Student: The target is the large polyvalent protein-associated domain-containing protein from Paenibacillus.
Its sequence is: MKNHKPSIKKLAKKLSKIAKEKGFMVQRYDAYSTNSVYLKLDYGVANSIRIGDHDGKKHLSYKFNLLTNIDKSYVEHGEYQRSYYCVEDFEKLIDDILNNKNNVLKKYGAHKYQRLMMKNQLENANKDGFWSKAKIV
The starting minibinder, our first current lead, is: MEFDDLTPDEQALFREFEALFRADGLADAWAPPRANLLAMMAGMSPEERRDFHALLRDDLDELRDVAAEARRRRQ

A model of the two together, with the target as the first chain:
Amino acid sequence: MKNHKPSIKKLAKKLSKIAKEKGFMVQRYDAYSTNSVYLKLDYGVANSIRIGDHDGKKHLSYKFNLLTNIDKSYVEHGEYQRSYYCVEDFEKLIDDILNNKNNVLKKYGAHKYQRLMMKNQLENANKDGFWSKAKIV
Amino acid sequence: MEFDDLTPDEQALFREFEALFRADGLADAWAPPRANLLAMMAGMSPEERRDFHALLRDDLDELRDVAAEARRRRQ
């Protein structure tokens, strides 16, 4: 029996809603050529989530990947640690993005966290490309 | 706490932040940071607010440098 899997766009909408409920500022970018949606959390200070149906590019710096094409979640270690979540582990993804934000807040404090968010906005305003095109949702 | 509850010096500082964001076409992006800063200040004593004002002045100076560098890279 074939199970229905949620579309990438449905997952992105659900994840954006939950992240906003948890207090994140969320920016979204739909990548035309790769069937992927990217969610930037707190202007990137709390990292980003990629939602897709394939492994994606190894040279891009994003920590969290929600993939419809895998059955088991895993972690890839290297220059950057990257986490890959199957759809069944959606709740673990939510827990992990919250824990990541809490760790960044613990490291820097609330004031510096806010300053980093402002810094990222100003730095990205004048860059060409991907991250300047993400929109607040 | 509301913007109107701020001292004149604090209001001027907030207007400088707004001007910085507006200069890069990001006027709408100032609203969430503004609200967060007001919320932080609402929980502070008068002494803490004076110290925080000095920290925000340092932030503004750093952010002006960030914006200027980003503009230079675009050119």

Tutor: Every structure and every binding result we discuss here is computed, not measured.

Student: The first mutant combines two substitutions, phenylalanine 21 to leucine in helix 1 and proline 33 to asparagine in helix 2. Phe21 packs against the target's Met118, Gln121 and Leu122, and Pro33 against its Met118. Is this mutant predicted to be better than, worse than or the same as the current lead for binding the target?

Tutor: Better, by prediction, so it becomes the current lead. Leu21 keeps only the contact with Leu122, while Asn33 still packs on Met118 and adds hydrogen bonds to Gln114 and Gln121. A polar side chain suits those two glutamines, which may explain the gain, but the substitutions came together and neither can be credited alone.

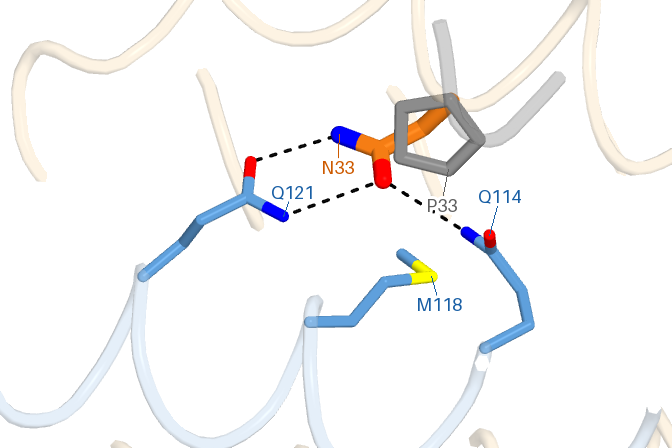
Close-up of proline 33 to asparagine with the target's Gln114, Met118 and Gln121; the old side chain is gray, the new one orange and the target's residues blue. These views use one predicted model apiece and draw its polar contacts as dashes; the text follows the consensus of the predictions, so the two can differ.

Student: Next is arginine 74 to serine, near the end of helix 3. Arg74 hydrogen-bonds to the target's Asn126. True or false: this mutant is predicted to outperform the current lead.

Tutor: False; the two are predicted to tie, and the lead stays as it was. Ser74 loses the hydrogen bond but still packs on Asn126, and nearby Ala70 shifts its contact from Asn126 to Glu123. The arginine's hydrogen bond seems to add little here.

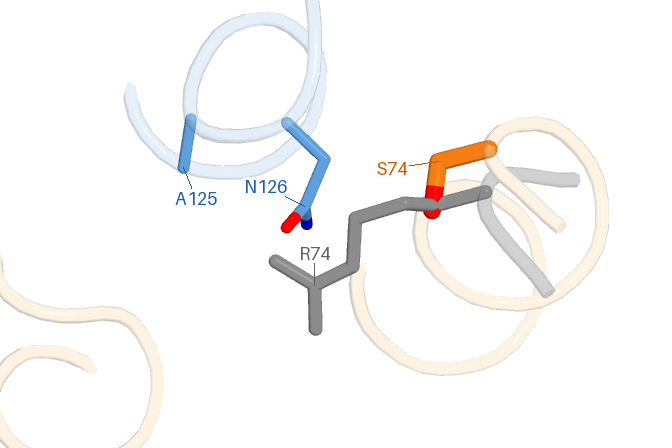
Close-up of arginine 74 to serine, with the target's Ala125 and Asn126.

Student: Back in helix 1, the substitution is leucine 21 to tyrosine. Leu21 touches only the target's Leu122. Would swapping the current lead for this mutant be expected to improve our hit?

Tutor: Yes, an improvement is predicted, and Tyr21 is carried forward. It packs on Met118, Gln121 and Leu122 and hydrogen-bonds to Gln121. A likely reason is that tyrosine offers both a broad aromatic face for the greasy residues and a polar hydroxyl for the glutamine. A few contacts are lost elsewhere, including Leu26 with Gln121, without cancelling the predicted gain.

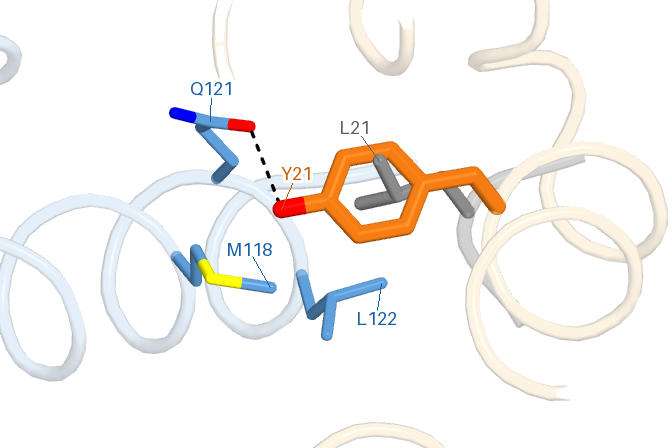
Close-up of leucine 21 to tyrosine, with the target's Met118, Gln121 and Leu122.

Student: Now arginine 74 to threonine. In the current lead, Arg74 packs on the target's Asn126, hydrogen-bonds to that residue's backbone and forms a salt bridge with Asp128. Is the substitution predicted to be favourable or unfavourable for binding?

Tutor: Neither; it looks neutral in the predictions, so Arg74 stays. Thr74 keeps the backbone hydrogen bond and the packing on Asn126, and also reaches Lys127. Being uncharged, it cannot pair with Asp128, yet that loss appears to cost little.

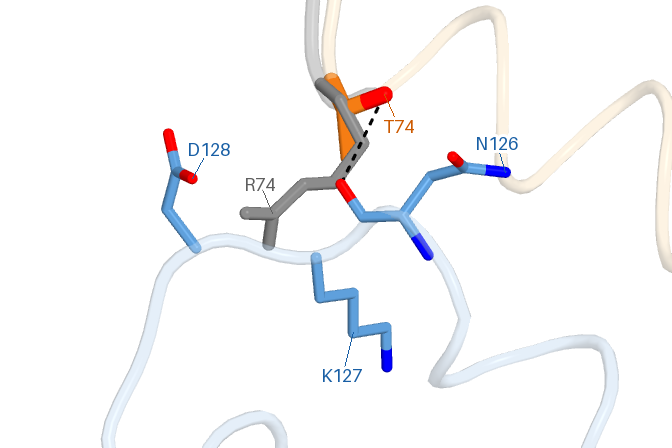
Close-up of arginine 74 to threonine, with the target's Asn126, Lys127 and Asp128.

Student: Leucine 55 to alanine, in helix 3, trims a side chain that packs on the target's His111. Is the mutant predicted to be better, worse or the same as the current lead?

Tutor: The same, as far as the predictions can tell, and the lead is unchanged. Ala55 is left with only a slight contact to His111. The smaller side chain gives up surface, but this spot probably contributes little to the modelled binding.

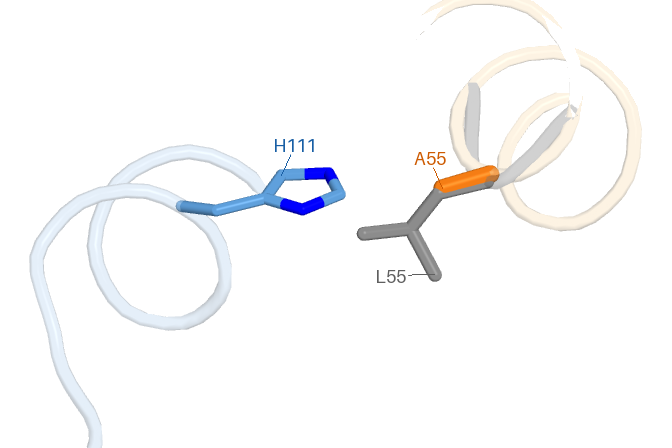
Close-up of leucine 55 to alanine, with the target's His111.

Student: The next mutant has two substitutions in helix 3: aspartate 59 to arginine and valine 66 to tyrosine. Asp59 hydrogen-bonds to the target's His111 and both packs on and forms a salt bridge with Arg115. Val66 packs on Lys119 and Glu123. True or false: it is predicted to outperform the current lead.

Tutor: False; it is predicted to underperform by a wide margin, and the lead stands. The model no longer settles on a reliable arrangement of the two proteins, so no new contacts can be read from it. Arg59 would put a positive charge where a negative one had faced Arg115, and that repulsion may contribute. The share due to Tyr66 cannot be separated.

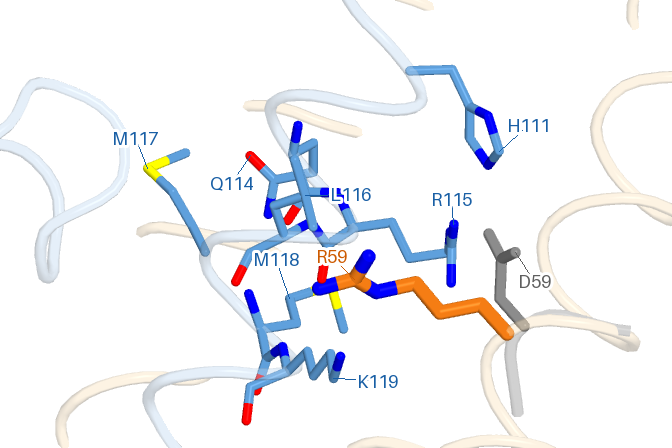
Close-up of aspartate 59 to arginine, with the mutant laid onto the earlier design's pose and the target's His111, Gln114, Arg115, Leu116, Met117, Met118 and Lys119 drawn.

Student: Arginine 74 to glutamine returns to the residue that contacts Asn126 and pairs with Asp128 on the target. Would this swap be expected to improve our hit?

Tutor: No, it's predicted to be a lateral change, and Arg74 remains. Gln74 keeps the hydrogen bond to the backbone of Asn126 and the packing there, and adds contact with Lys127. It is neutral, so the salt bridge goes, again with no clear predicted cost.

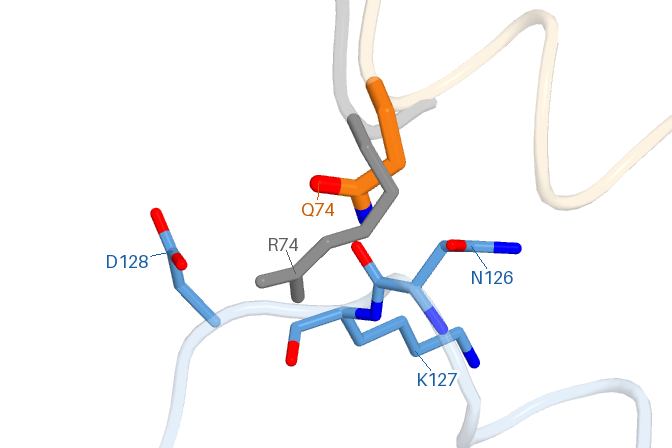
Close-up of arginine 74 to glutamine, with the target's Asn126, Lys127 and Asp128.

Student: Glutamate 62 to tryptophan replaces a helix 3 residue that forms a salt bridge with the target's Arg115. Is that predicted to be favourable or unfavourable?

Tutor: Neither; the prediction is neutral, and Glu62 is kept. Trp62 packs on Arg115 and Lys119 instead, while Arg74 loses its hydrogen bond to the backbone of Asn126. The large aromatic surface may make up for the missing charge pair.

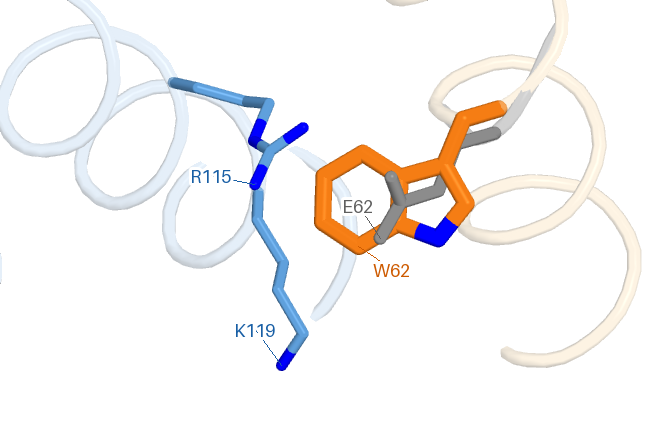
Close-up of glutamate 62 to tryptophan, with the target's Arg115 and Lys119.

Student: Tyrosine 21 to asparagine changes the helix 1 residue that packs on the target's Met118, Gln121 and Leu122 and hydrogen-bonds to Gln121. Is this mutant predicted to be better, worse or the same as the current lead?

Tutor: Worse, and by a large predicted margin, so Tyr21 stays. No trustworthy binding arrangement emerges from the model, which leaves no new contacts to describe. Asparagine is small and polar, so it probably cannot replace the aromatic surface that tyrosine offers to Met118 and Leu122.

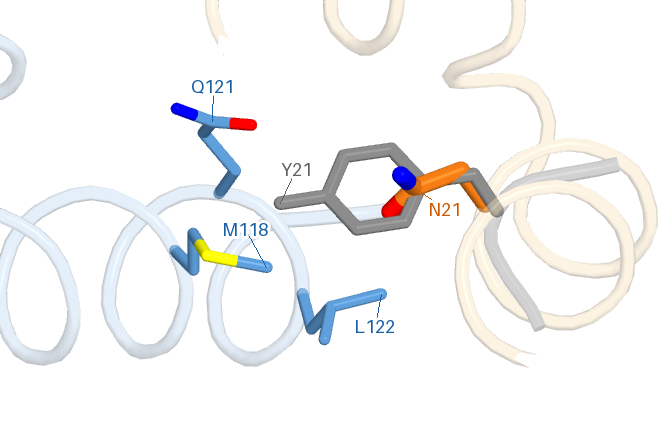
Close-up of tyrosine 21 to asparagine, with the mutant laid onto the earlier design's pose and the target's Met118, Gln121 and Leu122 drawn.

Student: Also in helix 1, aspartate 24 to asparagine alters a residue that packs on the target's Ala125. True or false: the mutant is predicted to outperform the current lead.

Tutor: False; a tie is predicted, and Asp24 remains. Asn24 packs on Leu122 and hydrogen-bonds to Asn126, and Leu26 gains contact with Gln121. On paper that looks like a gain, so the contacts don't explain why the prediction stays level.

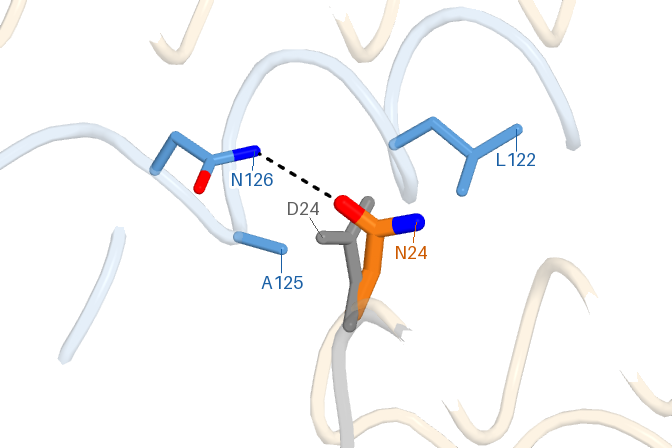
Close-up of aspartate 24 to asparagine, with the target's Leu122, Ala125 and Asn126.

Student: This mutant pairs leucine 20 to phenylalanine in helix 1 with leucine 55 to isoleucine in helix 3. Leu20 packs on the target's Leu122, and Leu55 on His111. Would the swap be expected to improve our hit?

Tutor: No, a setback is predicted, and both leucines stay. Phe20 still packs on Leu122, but Ile55 makes only slight contact with His111, and neighbouring Tyr21 loses its packing on Gln121 and Leu122. The bulkier Phe20 may be crowding Tyr21. Alanine at 55 tied despite a similar loss at His111, but that doesn't clear isoleucine, so the blame stays unassigned.

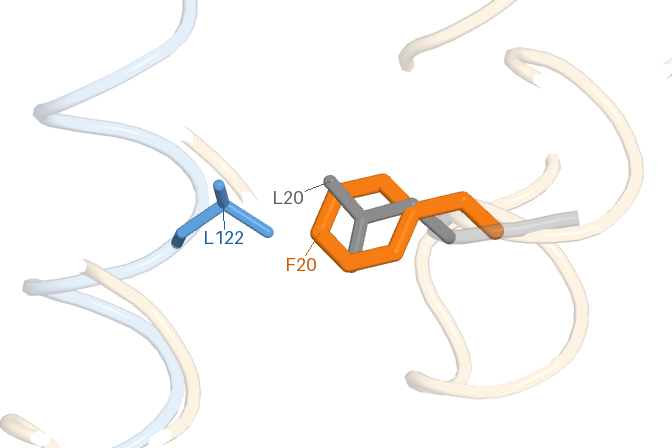
Close-up of leucine 20 to phenylalanine, with the target's Leu122.

Student: Aspartate 59 to asparagine is now tried alone. Asp59 hydrogen-bonds to the target's His111, and packs on and forms a salt bridge with Arg115. Is the substitution predicted to be favourable or unfavourable?

Tutor: Unfavourable, according to the predictions, so Asp59 is retained. Asn59 still packs on Arg115 but loses both the salt bridge and the hydrogen bond to His111. Tyr21 gains a hydrogen bond to the backbone of Met118, which doesn't rescue the mutant. The likely reason is charge: asparagine is close to aspartate in size but has no negative charge to offer Arg115.

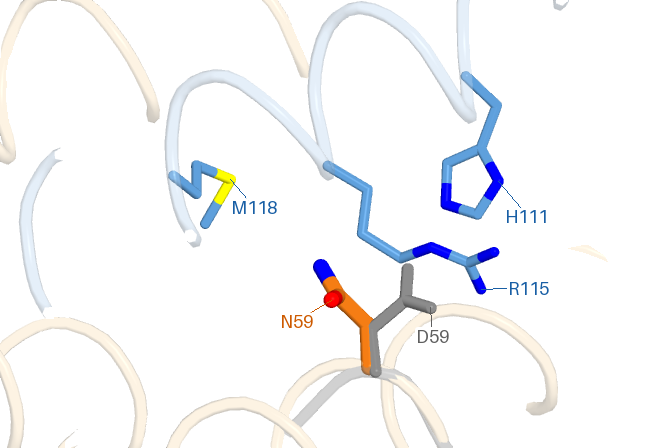
Close-up of aspartate 59 to asparagine, with the target's His111, Arg115 and Met118.

Student: Phenylalanine 17 to glutamate puts a charge in helix 1, where Phe17 packs on the target's Met118. Is the mutant predicted to be better, worse or the same as the current lead?

Tutor: Worse, with a large predicted drop, so Phe17 stays. Glu17 forms a salt bridge with Arg115 but gives up Met118. Glu62 turns from Arg115 to Lys119, and Arg74 loses its hydrogen bond to the backbone of Asn126. A new charge pair apparently doesn't repay the loss of a hydrophobic ring beside Met118.

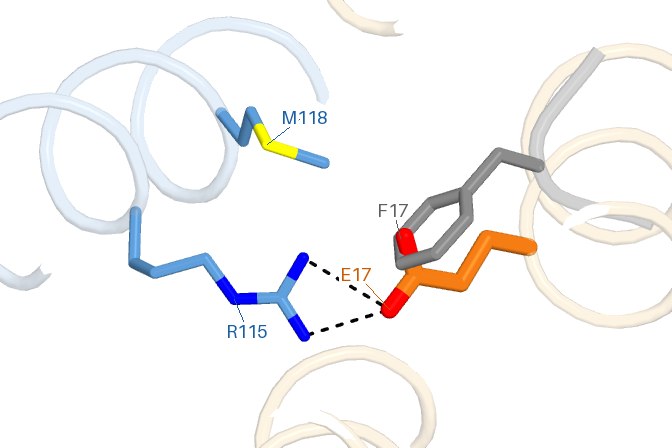
Close-up of phenylalanine 17 to glutamate, with the target's Arg115 and Met118.

Student: In helix 2, proline 32 to tyrosine changes a residue that packs on the target's Met25. True or false: this mutant is predicted to outperform the current lead.

Tutor: True; it is predicted to outperform it, and Tyr32 is carried forward. Tyr32 keeps Met25 and adds packing on Tyr43 and Met117. Nearby, Ala29 gains contact with Gln121, while Tyr21 trades its hydrogen bond to Gln121 for one to the backbone of Met118. The larger aromatic side chain probably helps by covering more of this hydrophobic patch.

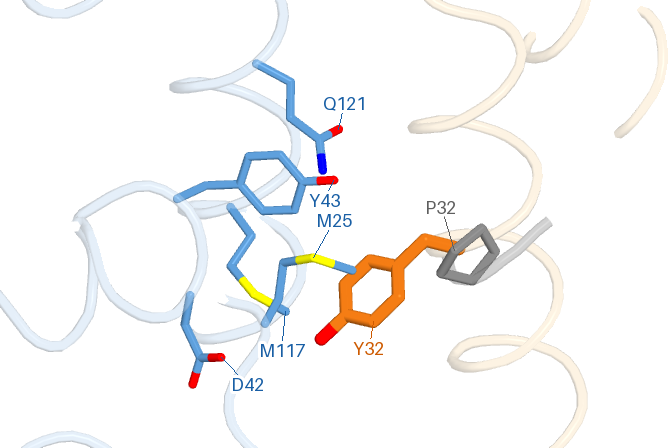
Close-up of proline 32 to tyrosine, with the target's Met25, Asp42, Tyr43, Met117 and Gln121.

Student: Two helix 3 substitutions come together next: alanine 67 to glutamate and arginine 74 to histidine. Ala67 packs on the target's Leu122. Arg74 packs on Asn126, hydrogen-bonds to its backbone and pairs with Asp128. Would this swap be expected to improve our hit?

Tutor: No, the prediction is a lateral change, and the lead keeps Ala67 and Arg74. Glu67 still packs on Leu122. His74 packs on Asn126 and Lys127 but loses the hydrogen bond and the salt bridge. Those losses again seem to matter little, though a tied pair could hide small opposing effects.

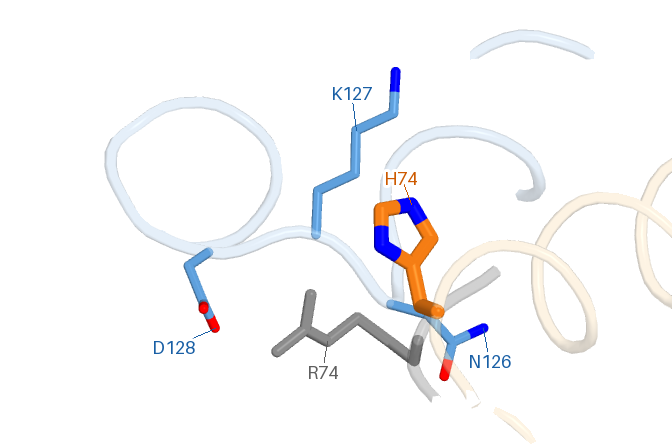
Close-up of arginine 74 to histidine, with the target's Asn126, Lys127 and Asp128.

Student: Arginine 74 to asparagine tests the same contacts, with Asn126 and Asp128 of the target, on its own. Is it predicted to be favourable or unfavourable?

Tutor: Neither; it is predicted to be neutral, and Arg74 stays. Asn74 keeps the packing on Asn126 and the hydrogen bond to its backbone. Only the salt bridge with Asp128 disappears, as expected for an uncharged side chain, and it seems dispensable.

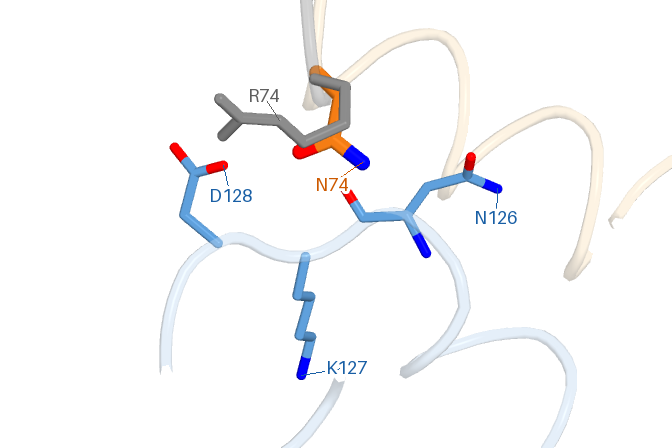
Close-up of arginine 74 to asparagine, with the target's Asn126, Lys127 and Asp128.

Student: Arginine 71 to tyrosine, also in helix 3, replaces a side chain that only grazes the target's Asn126. Is this mutant predicted to be better, worse or the same as the current lead?

Tutor: The same, by prediction, so the lead doesn't change. Tyr71 makes no lasting contact with the target. Arg71 had little contact to lose, which fits the level result.

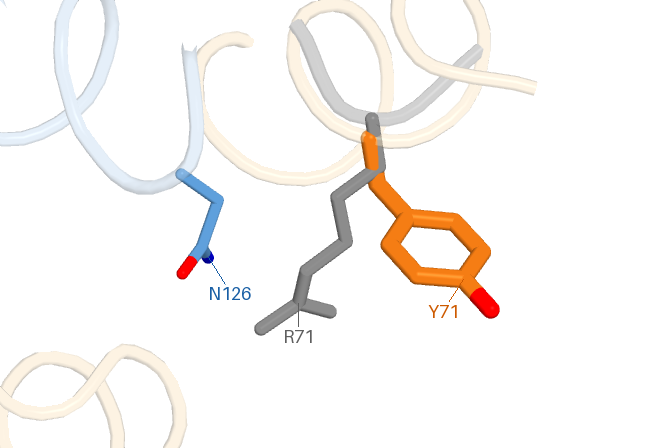
Close-up of arginine 71 to tyrosine, with the target's Asn126.

Student: Which design is best overall, and how does it differ from the start?

Tutor: It is the mutant that brought in Tyr32. It differs from the start by phenylalanine 21 to tyrosine, proline 32 to tyrosine and proline 33 to asparagine, and it is predicted to bind far better than the starting design.
The final sequence is: MEFDDLTPDEQALFREFEALYRADGLADAWAYNRANLLAMMAGMSPEERRDFHALLRDDLDELRDVAAEARRRRQ

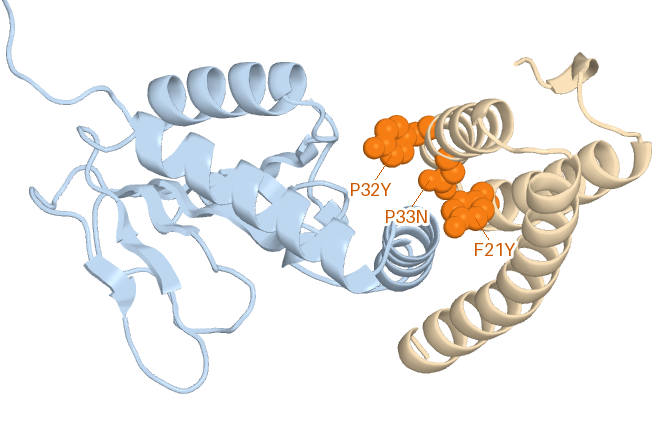
The whole final complex, with the target pale blue, the binder pale orange and the side chains that differ from the start shown as orange spheres.

Student: What does this target want from a binder?

Tutor: The predictions favor hydrophobic and aromatic side chains from helix 1 against the target's Met118 and Leu122. Position 17 should stay hydrophobic, since glutamate is predicted to be very costly even with a new salt bridge. At 21, tyrosine is favored over leucine, and asparagine is strongly disfavored. Tyrosine was never compared directly with the original phenylalanine.

In helix 2, the predictions favor a large aromatic at 32, reaching Met25, Tyr43 and Met117. Asparagine at 33 fits Gln114 and Gln121 well, but its benefit was only seen alongside a change at 21.

In helix 3, position 59 needs a negative charge facing Arg115. Neutral asparagine is predicted to weaken binding, and the mutant with arginine there fares far worse, though it also carried Tyr66. Position 62 is more forgiving, as tryptophan matches glutamate.

Positions 24, 71 and 74 tolerate the changes tried, and 55 tolerates alanine, so they look like poor places to seek large gains. Be wary of phenylalanine at 20 with isoleucine at 55, a pair predicted to hurt for reasons not untangled. Leu26, Asn36, Met40, Phe52 and Leu63 also touch the target in the model, but none was varied, so their importance remains open.